Researcher: The target is plastocyanin from Sulfitobacter, with this sequence: MPTTFHKAAATFATVTLATSGSAVLAQTHDVMVLDQAFFPAVIYVDAGDTITFTNSSESSRTITAADKSWESEALSQGSSFSYVVDRSSSLVFTSSAGQGDGPYEGTISFDEPPLSE

The starting minibinder is: SREAYEALMGYFFKKLKFYLSKRHSLSEEDKAKIRGLIQEIDDLLEKNDFPKPIRIGLNDLKSVMQELLKQ

Backbone model:
Amino acid sequence: MPTTFHKAAATFATVTLATSGSAVLAQTHDVMVLDQAFFPAVIYVDAGDTITFTNSSESSRTITAADKSWESEALSQGSSFSYVVDRSSSLVFTSSAGQGDGPYEGTISFDEPPLSE
Amino acid sequence: SREAYEALMGYFFKKLKFYLSKRHSLSEEDKAKIRGLIQEIDDLLEKNDFPKPIRIGLNDLKSVMQELLKQ
Repeated sequence: MPTTFHKAAATFATVTLATSGSAVLAQTHDVMVLDQAFFPAVIYVDAGDTITFTNSSESSRTITAADKSWESEALSQGSSFSYVVDRSSSLVFTSSAGQGDGPYEGTISFDEPPLSE
Repeated sequence: SREAYEALMGYFFKKLKFYLSKRHSLSEEDKAKIRGLIQEIDDLLEKNDFPKPIRIGLNDLKSVMQELLKQ
């Protein structure tokens, strides 16, 4: 029983254990929104996972699904936005252009990492 | 594997996050460590025949670290 019980018993003091190693239904994938790119630019997920975008760029940014089905609020530097992925989610998302920067995009993949190469 | 991919990218993600959090106060020691990380990426890319998505991710990471050094 080394899964959720001791984590639940650890109280709110260990809430920061919400990493990809957690034994819950959804995994959380962190993505940095940078001046000219997302990092990582391809996020390998399963349906039900959460992607958390943190604006680490010098500009206010909006993260938008390529099909416009979802959009973050304007994120000031340091702010975060979370999106729960499902099978119907757009596989491409973009960041708004900053001052002097063009827009750039990232990709969501439900595939295994490219092991079939 | 997925586990190997996540371990590799996670290692560099944590390093980048740390230096981004202090990007306006990077010491010379910090910059030396960032240069070391860039060298680690270069060594990995030279010594390994990574699949294209991994190579792209590592190159993007290197580019961000290089931008940190210009500050």

Modeller: Nothing here comes from an assay; every structure and every effect on binding is a computed prediction.

Researcher: How does P to L at position 51 of the binder look for binding?

Modeller: Poor; predicted binding deteriorates. The binder's P51 sits in a loop and rests against the target's P114. The leucine mutant cannot be placed reliably on the target, so its contacts offer no explanation. The starting design remains the running best.

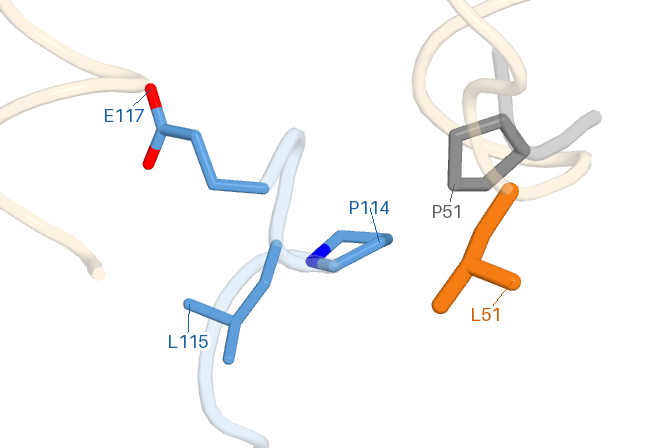
P to L at binder position 51, with the old side chain gray, the new one orange, and target residues P114, L115 and E117 blue. In every panel, a dashed line is a polar contact in that particular model; a bond that most other predictions lack is treated as absent in the text.

Researcher: How would you characterise the impact of F to Y at position 13 on the bound state?

Modeller: The modelled bound state is about as stable as before. In the binder's first helix, F13 lies against the target's D30, M32, F39 and P40. Tyrosine covers much the same patch, trading P40 for V31. The added hydroxyl seems tolerated without bringing a benefit, so F13 stays.

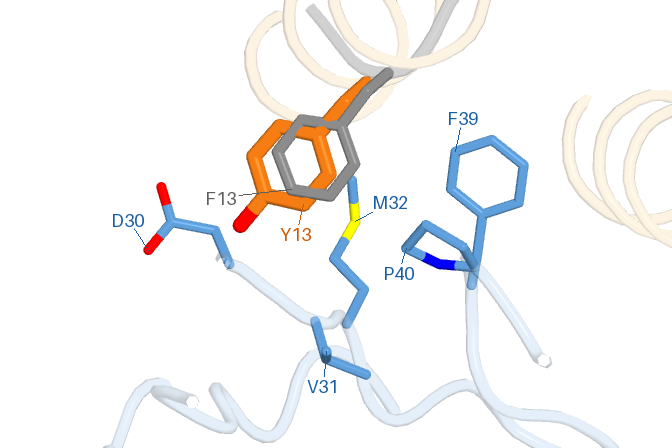
F to Y at binder position 13, beside target residues D30, V31, M32, F39 and P40.

Researcher: Suppose F to L at position 13 were present. Would this become a poorer binder of the target?

Modeller: Yes, a poorer one by prediction. No dependable bound arrangement emerges for this mutant. Since tyrosine can stand in for phenylalanine and leucine cannot, the patch around the target's M32 and F39 probably needs a broad aromatic ring.

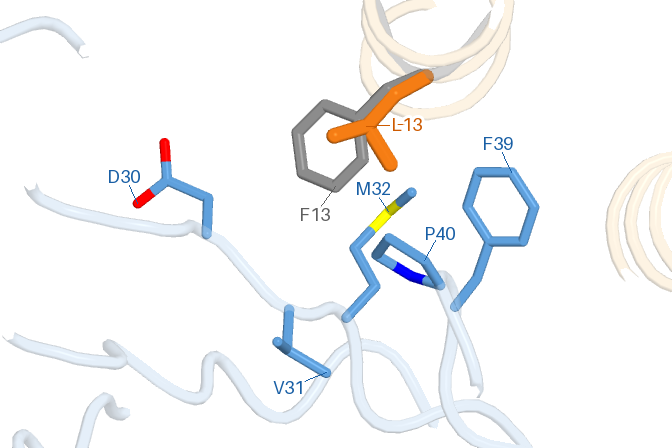
F to L at binder position 13, overlaid on the earlier design's pose, with target residues D30, V31, M32, F39 and P40.

Researcher: How does P to G at position 51 look?

Modeller: Promising: predicted binding improves. Where proline only leans on the target's P114, glycine forms a backbone-to-backbone hydrogen bond with it. Glycine is flexible and has the amide hydrogen that proline lacks, which plausibly allows this pairing.

Elsewhere, the binder's R2 moves its hydrogen bond from the backbone of target Y44 to that of V45. Binder E6 bonds to target H29 and binder M9 reaches target P40, while binder V64 leaves target L34. This mutant becomes the running best.

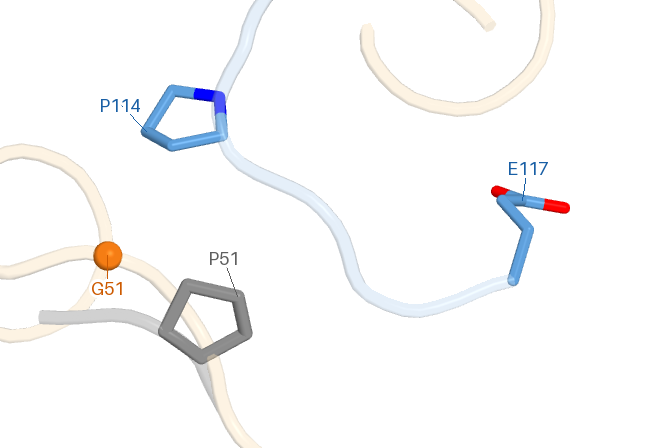
P to G at binder position 51, near target residues P114 and E117.

Researcher: What does L to Y at position 16 do to the bound state?

Modeller: It is strongly destabilised in the prediction. L16, in the binder's first helix, nestles against the target's hydrophobic M32 and L34. Tyrosine may be too bulky, rigid or polar for that spot, though the mutant's placement is too uncertain to tell. L16 stays.

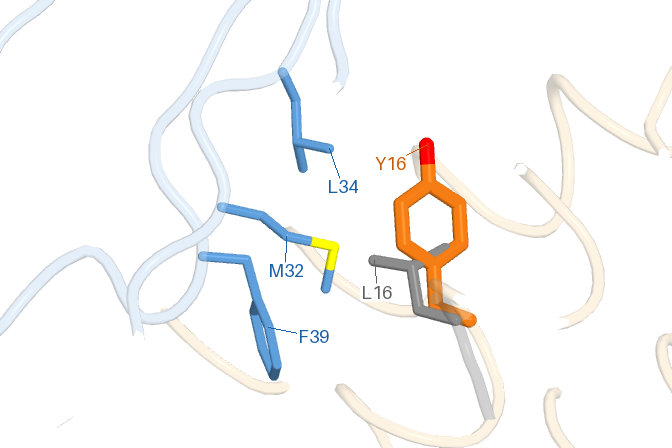
L to Y at binder position 16, overlaid on the earlier design's pose, with target residues M32, L34 and F39.

Researcher: With D to I at position 60, would the design bind more poorly?

Modeller: No, it is predicted to bind better. D60, in the binder's third helix, only grazes the target's A37, whereas isoleucine settles against both A37 and F39. A branched hydrocarbon probably suits that nonpolar surface better than a carboxylate, which prefers water.

The binder's G51 also gains a backbone hydrogen bond with target L115. Binder Y5, E6 and F12 lose their respective contacts with target L115, H29 and F39, yet I60 joins G51 in the running best.

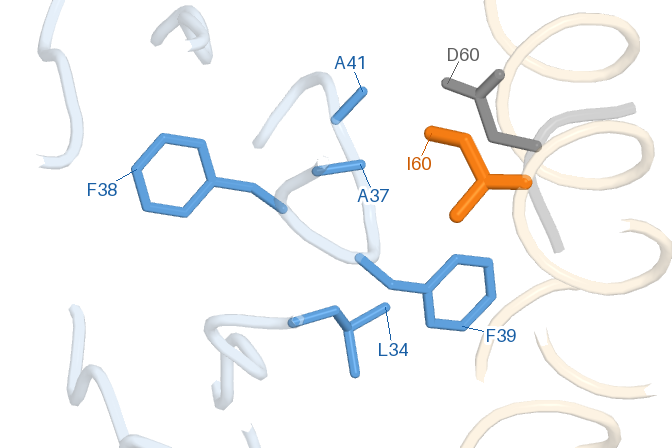
D to I at binder position 60, among target residues L34, A37, F38, F39 and A41.

Researcher: How does F to Y at position 50 look for binding?

Modeller: Unremarkable, with predicted binding essentially unchanged. Either ring at this binder loop position merely brushes the target's L115, S116 and E117. Binder R2 gains a hydrogen bond to the backbone of target F110, without evident benefit, and F50 is retained.

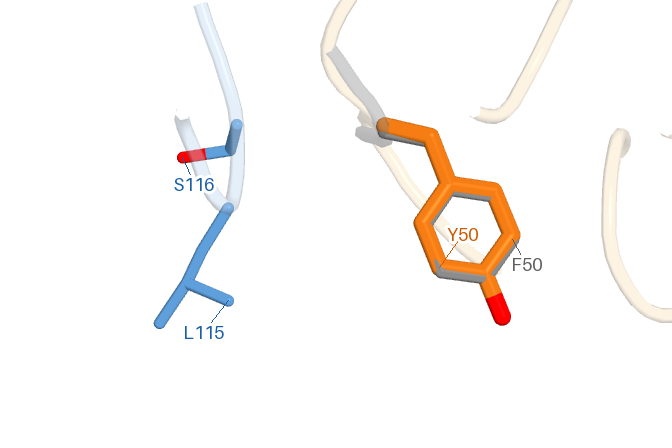
F to Y at binder position 50, beside target residues L115 and S116.

Researcher: How would you describe the effect of G to S at position 51 on the bound state?

Modeller: Its computed stability hardly moves. Serine keeps the backbone pairing with target L115, adds a hydrogen bond to the backbone of P114, and touches P114, L115 and S116. Meanwhile binder M9 loses target P40. A small side chain apparently fits, but the extra contacts bring no net gain, so G51 stays.

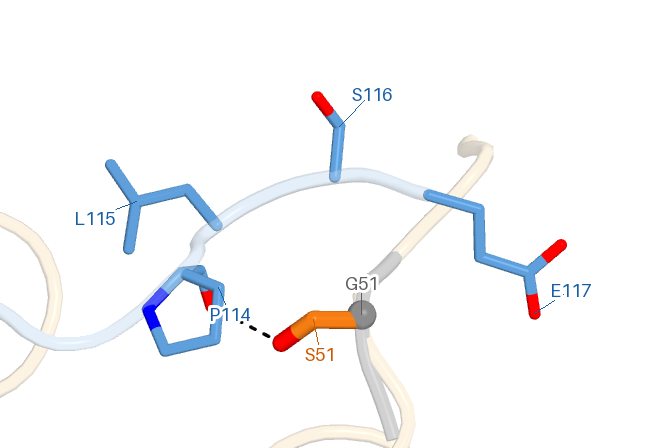
G to S at binder position 51, with target residues P114, L115, S116 and E117.

Researcher: Suppose L to M at position 16 were present. Would binding suffer?

Modeller: No, it is expected to be about as good as before. Methionine keeps leucine's contacts with target M32 and L34 and extends to F39, while binder L61 loses touch with that ring. Set beside the tyrosine result, this suggests a place for a nonpolar, nonaromatic side chain. The running best keeps L16.

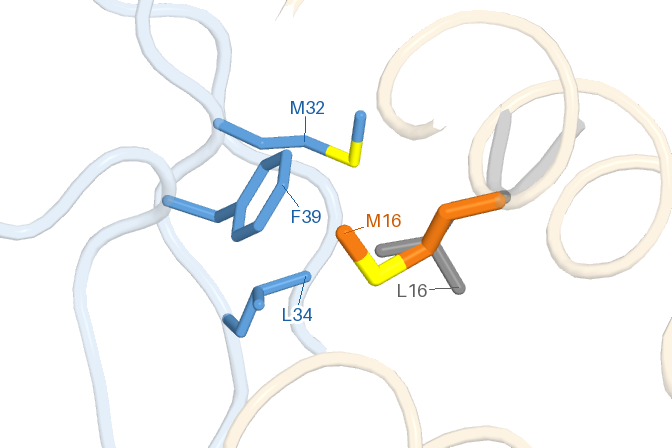
L to M at binder position 16, with the old binder overlaid on the new pose beside target residues M32, L34 and F39.

Researcher: What is the outlook for G to N at position 51?

Modeller: Very poor; predicted binding deteriorates sharply. Asparagine touches target P114 but loses glycine's backbone bond to L115. The binder's R2 also rearranges around target Y44 and loses a hydrogen bond with E112, and binder M9 leaves target P40. Binder Y5 and F50 now meet target L115, evidently without compensating. The larger side chain may disturb how the loop meets the target's tail.

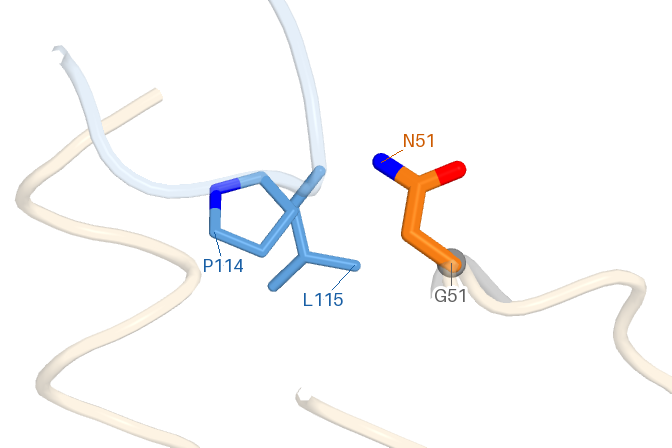
G to N at binder position 51, with the old binder overlaid on the new pose beside target residues P114 and L115.

Researcher: And how does G to M at position 51 affect the bound state?

Modeller: The modelled complex is greatly destabilised. Methionine contacts target P114 and preserves the backbone bond to L115, so that bond alone is not enough. Binder R2 swaps its packing against target Y44 for a bond to that residue's backbone, and binder M9 again loses target P40. Across the mutants at this position, limited room is the likeliest explanation, and G51 remains.

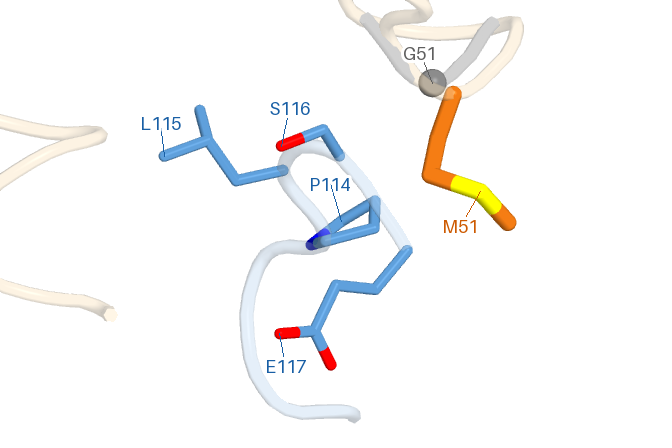
G to M at binder position 51, with target residues P114, L115, S116 and E117.

Researcher: Would M to L at position 9 make this a poorer binder?

Modeller: No, the prediction is about level. From the binder's first helix, either side chain lies against target F39 and P40, so similar hydrophobic bulk seems sufficient. Binder R2 picks up a hydrogen bond to the backbone of target F110, but the change is not carried forward.

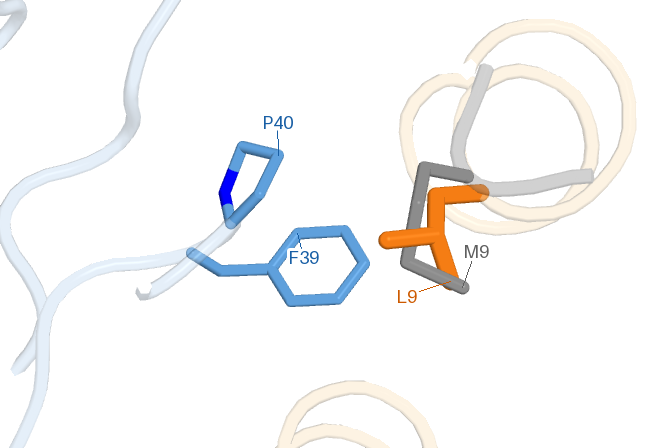
M to L at binder position 9, beside target residues F39 and P40.

Researcher: How does L to F at position 20 look for binding?

Modeller: Poor; computed binding falls a long way. L20, in the binder's first helix, only skims target M32, L34 and S56, and phenylalanine presses against all of them. However, binder R23 loses its salt bridge to target D35, binder L16 shifts from target L34 to F39, and binder M9 leaves target P40. The ring may make its own contacts by displacing its neighbours. L20 stays.

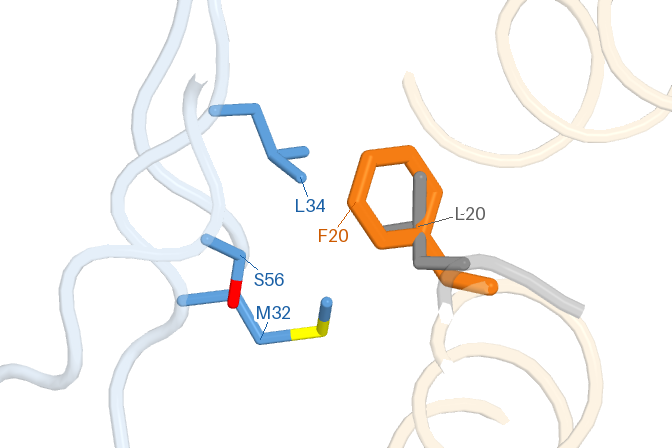
L to F at binder position 20, with target residues M32, L34 and S56.

Researcher: How would you characterise the impact of L to A at position 61?

Modeller: The bound state is predicted to be stabilised. Alanine, in the binder's third helix, still touches target F39, as leucine does. Binder L16 moves from target L34 onto F39, and binder R2 gains a salt bridge with target E112 and a hydrogen bond to the backbone of F110. A smaller side chain may let the helices settle more comfortably around the F39 ring. The running best now carries A61 as well.

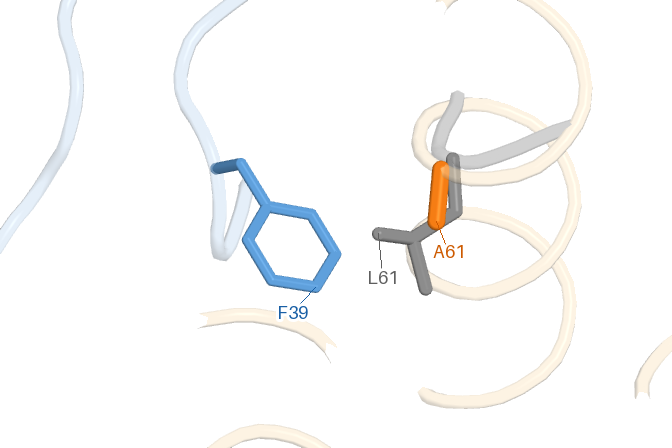
L to A at binder position 61, beside target residue F39.

Researcher: Suppose Y to V at position 5 were present. Would this become a poorer binder?

Modeller: Yes, a far poorer one in the prediction. Y5, in the binder's first helix, hydrogen-bonds to the backbone of target V42 and rests against Y44 and P113. Valine touches P113 and L115 but lacks the reach and the hydroxyl to replace the rest. Binder R2 also loses its links to target F110 and E112. These losses probably outweigh a new contact between binder F50 and target L115, and Y5 is kept.

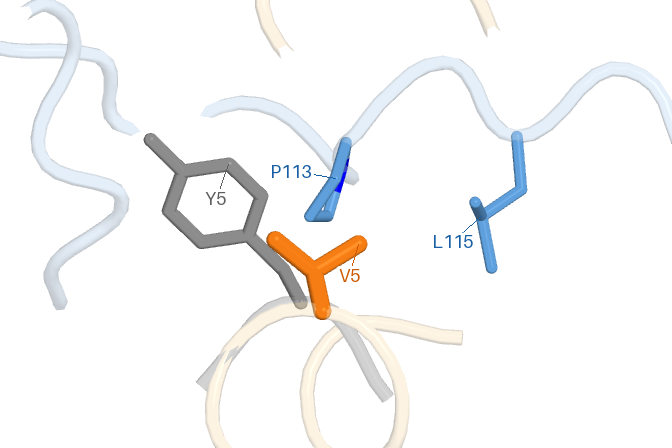
Y to V at binder position 5, with the old binder overlaid on the new pose beside target residues P113 and L115.

Researcher: How does H to K at position 24 look?

Modeller: Unremarkable, with modelled binding much the same. H24, in a binder loop, hydrogen-bonds to target E58. Lysine finds no lasting partner despite its positive charge, and binder K17 loses contact with target M32. Neither lost interaction appears essential, and H24 stays.

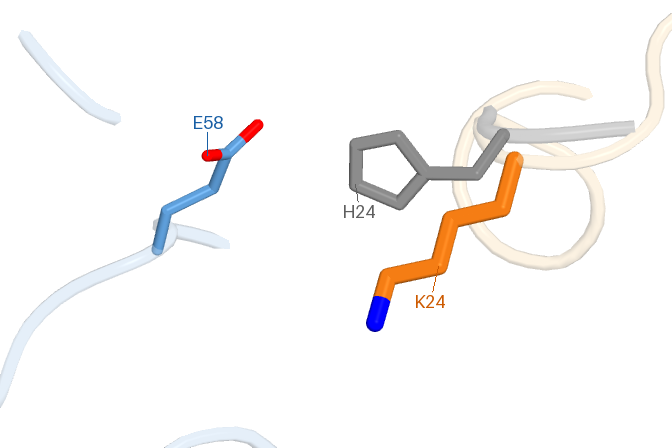
H to K at binder position 24, near target residue E58.

Researcher: What does F to Y at position 50 do to the bound state now that the binder has A61?

Modeller: Its predicted stability is again practically unaltered. Both rings make only glancing contact with target L115, S116 and E117, so the hydroxyl seems to have little to engage. F50 remains.

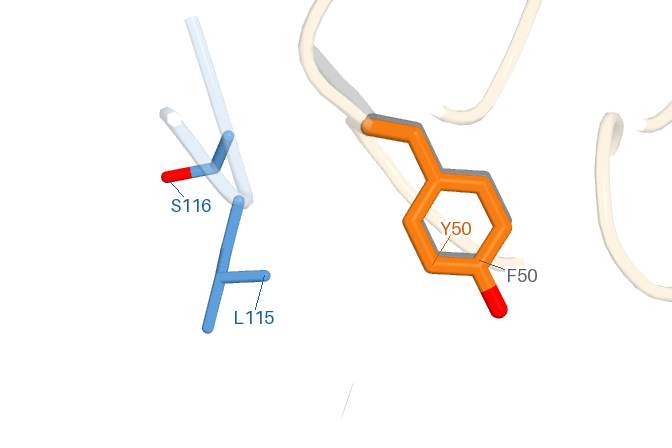
F to Y at binder position 50, with target residues L115 and S116.

Researcher: Which design is best overall?

Modeller: The one combining P to G at position 51, D to I at position 60 and L to A at position 61. It is predicted to bind far better than the start, with a confidently modelled interface. Its sequence is: SREAYEALMGYFFKKLKFYLSKRHSLSEEDKAKIRGLIQEIDDLLEKNDFGKPIRIGLNIAKSVMQELLKQ

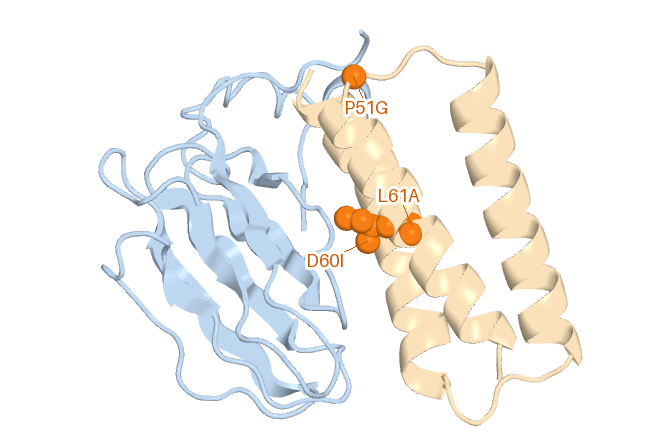
The whole final complex, with the target pale blue, the binder pale orange, and side chains that differ from the start as orange spheres.

Researcher: What does this target want from a binder?

Modeller: The predictions favour a closely fitted nonpolar surface around the target's F39 and M32. On the binder, that means an aromatic ring at 13, leucine or methionine at 9 and 16, a hydrophobe such as isoleucine at 60, and a small alanine at 61.

Towards the target's Y44 and tail, they favour tyrosine at binder position 5 and glycine or serine at 51, whose backbone can pair with target L115. Binder R2 forms salt bridges with target D46 and E112, although no mutant tests it directly. Binder positions 24 and 50 seem indifferent to the changes tried.

The predictions argue against larger side chains at binder position 51, aromatic rings at 16 or 20, and replacing the rings at 5 or 13 with smaller aliphatic groups.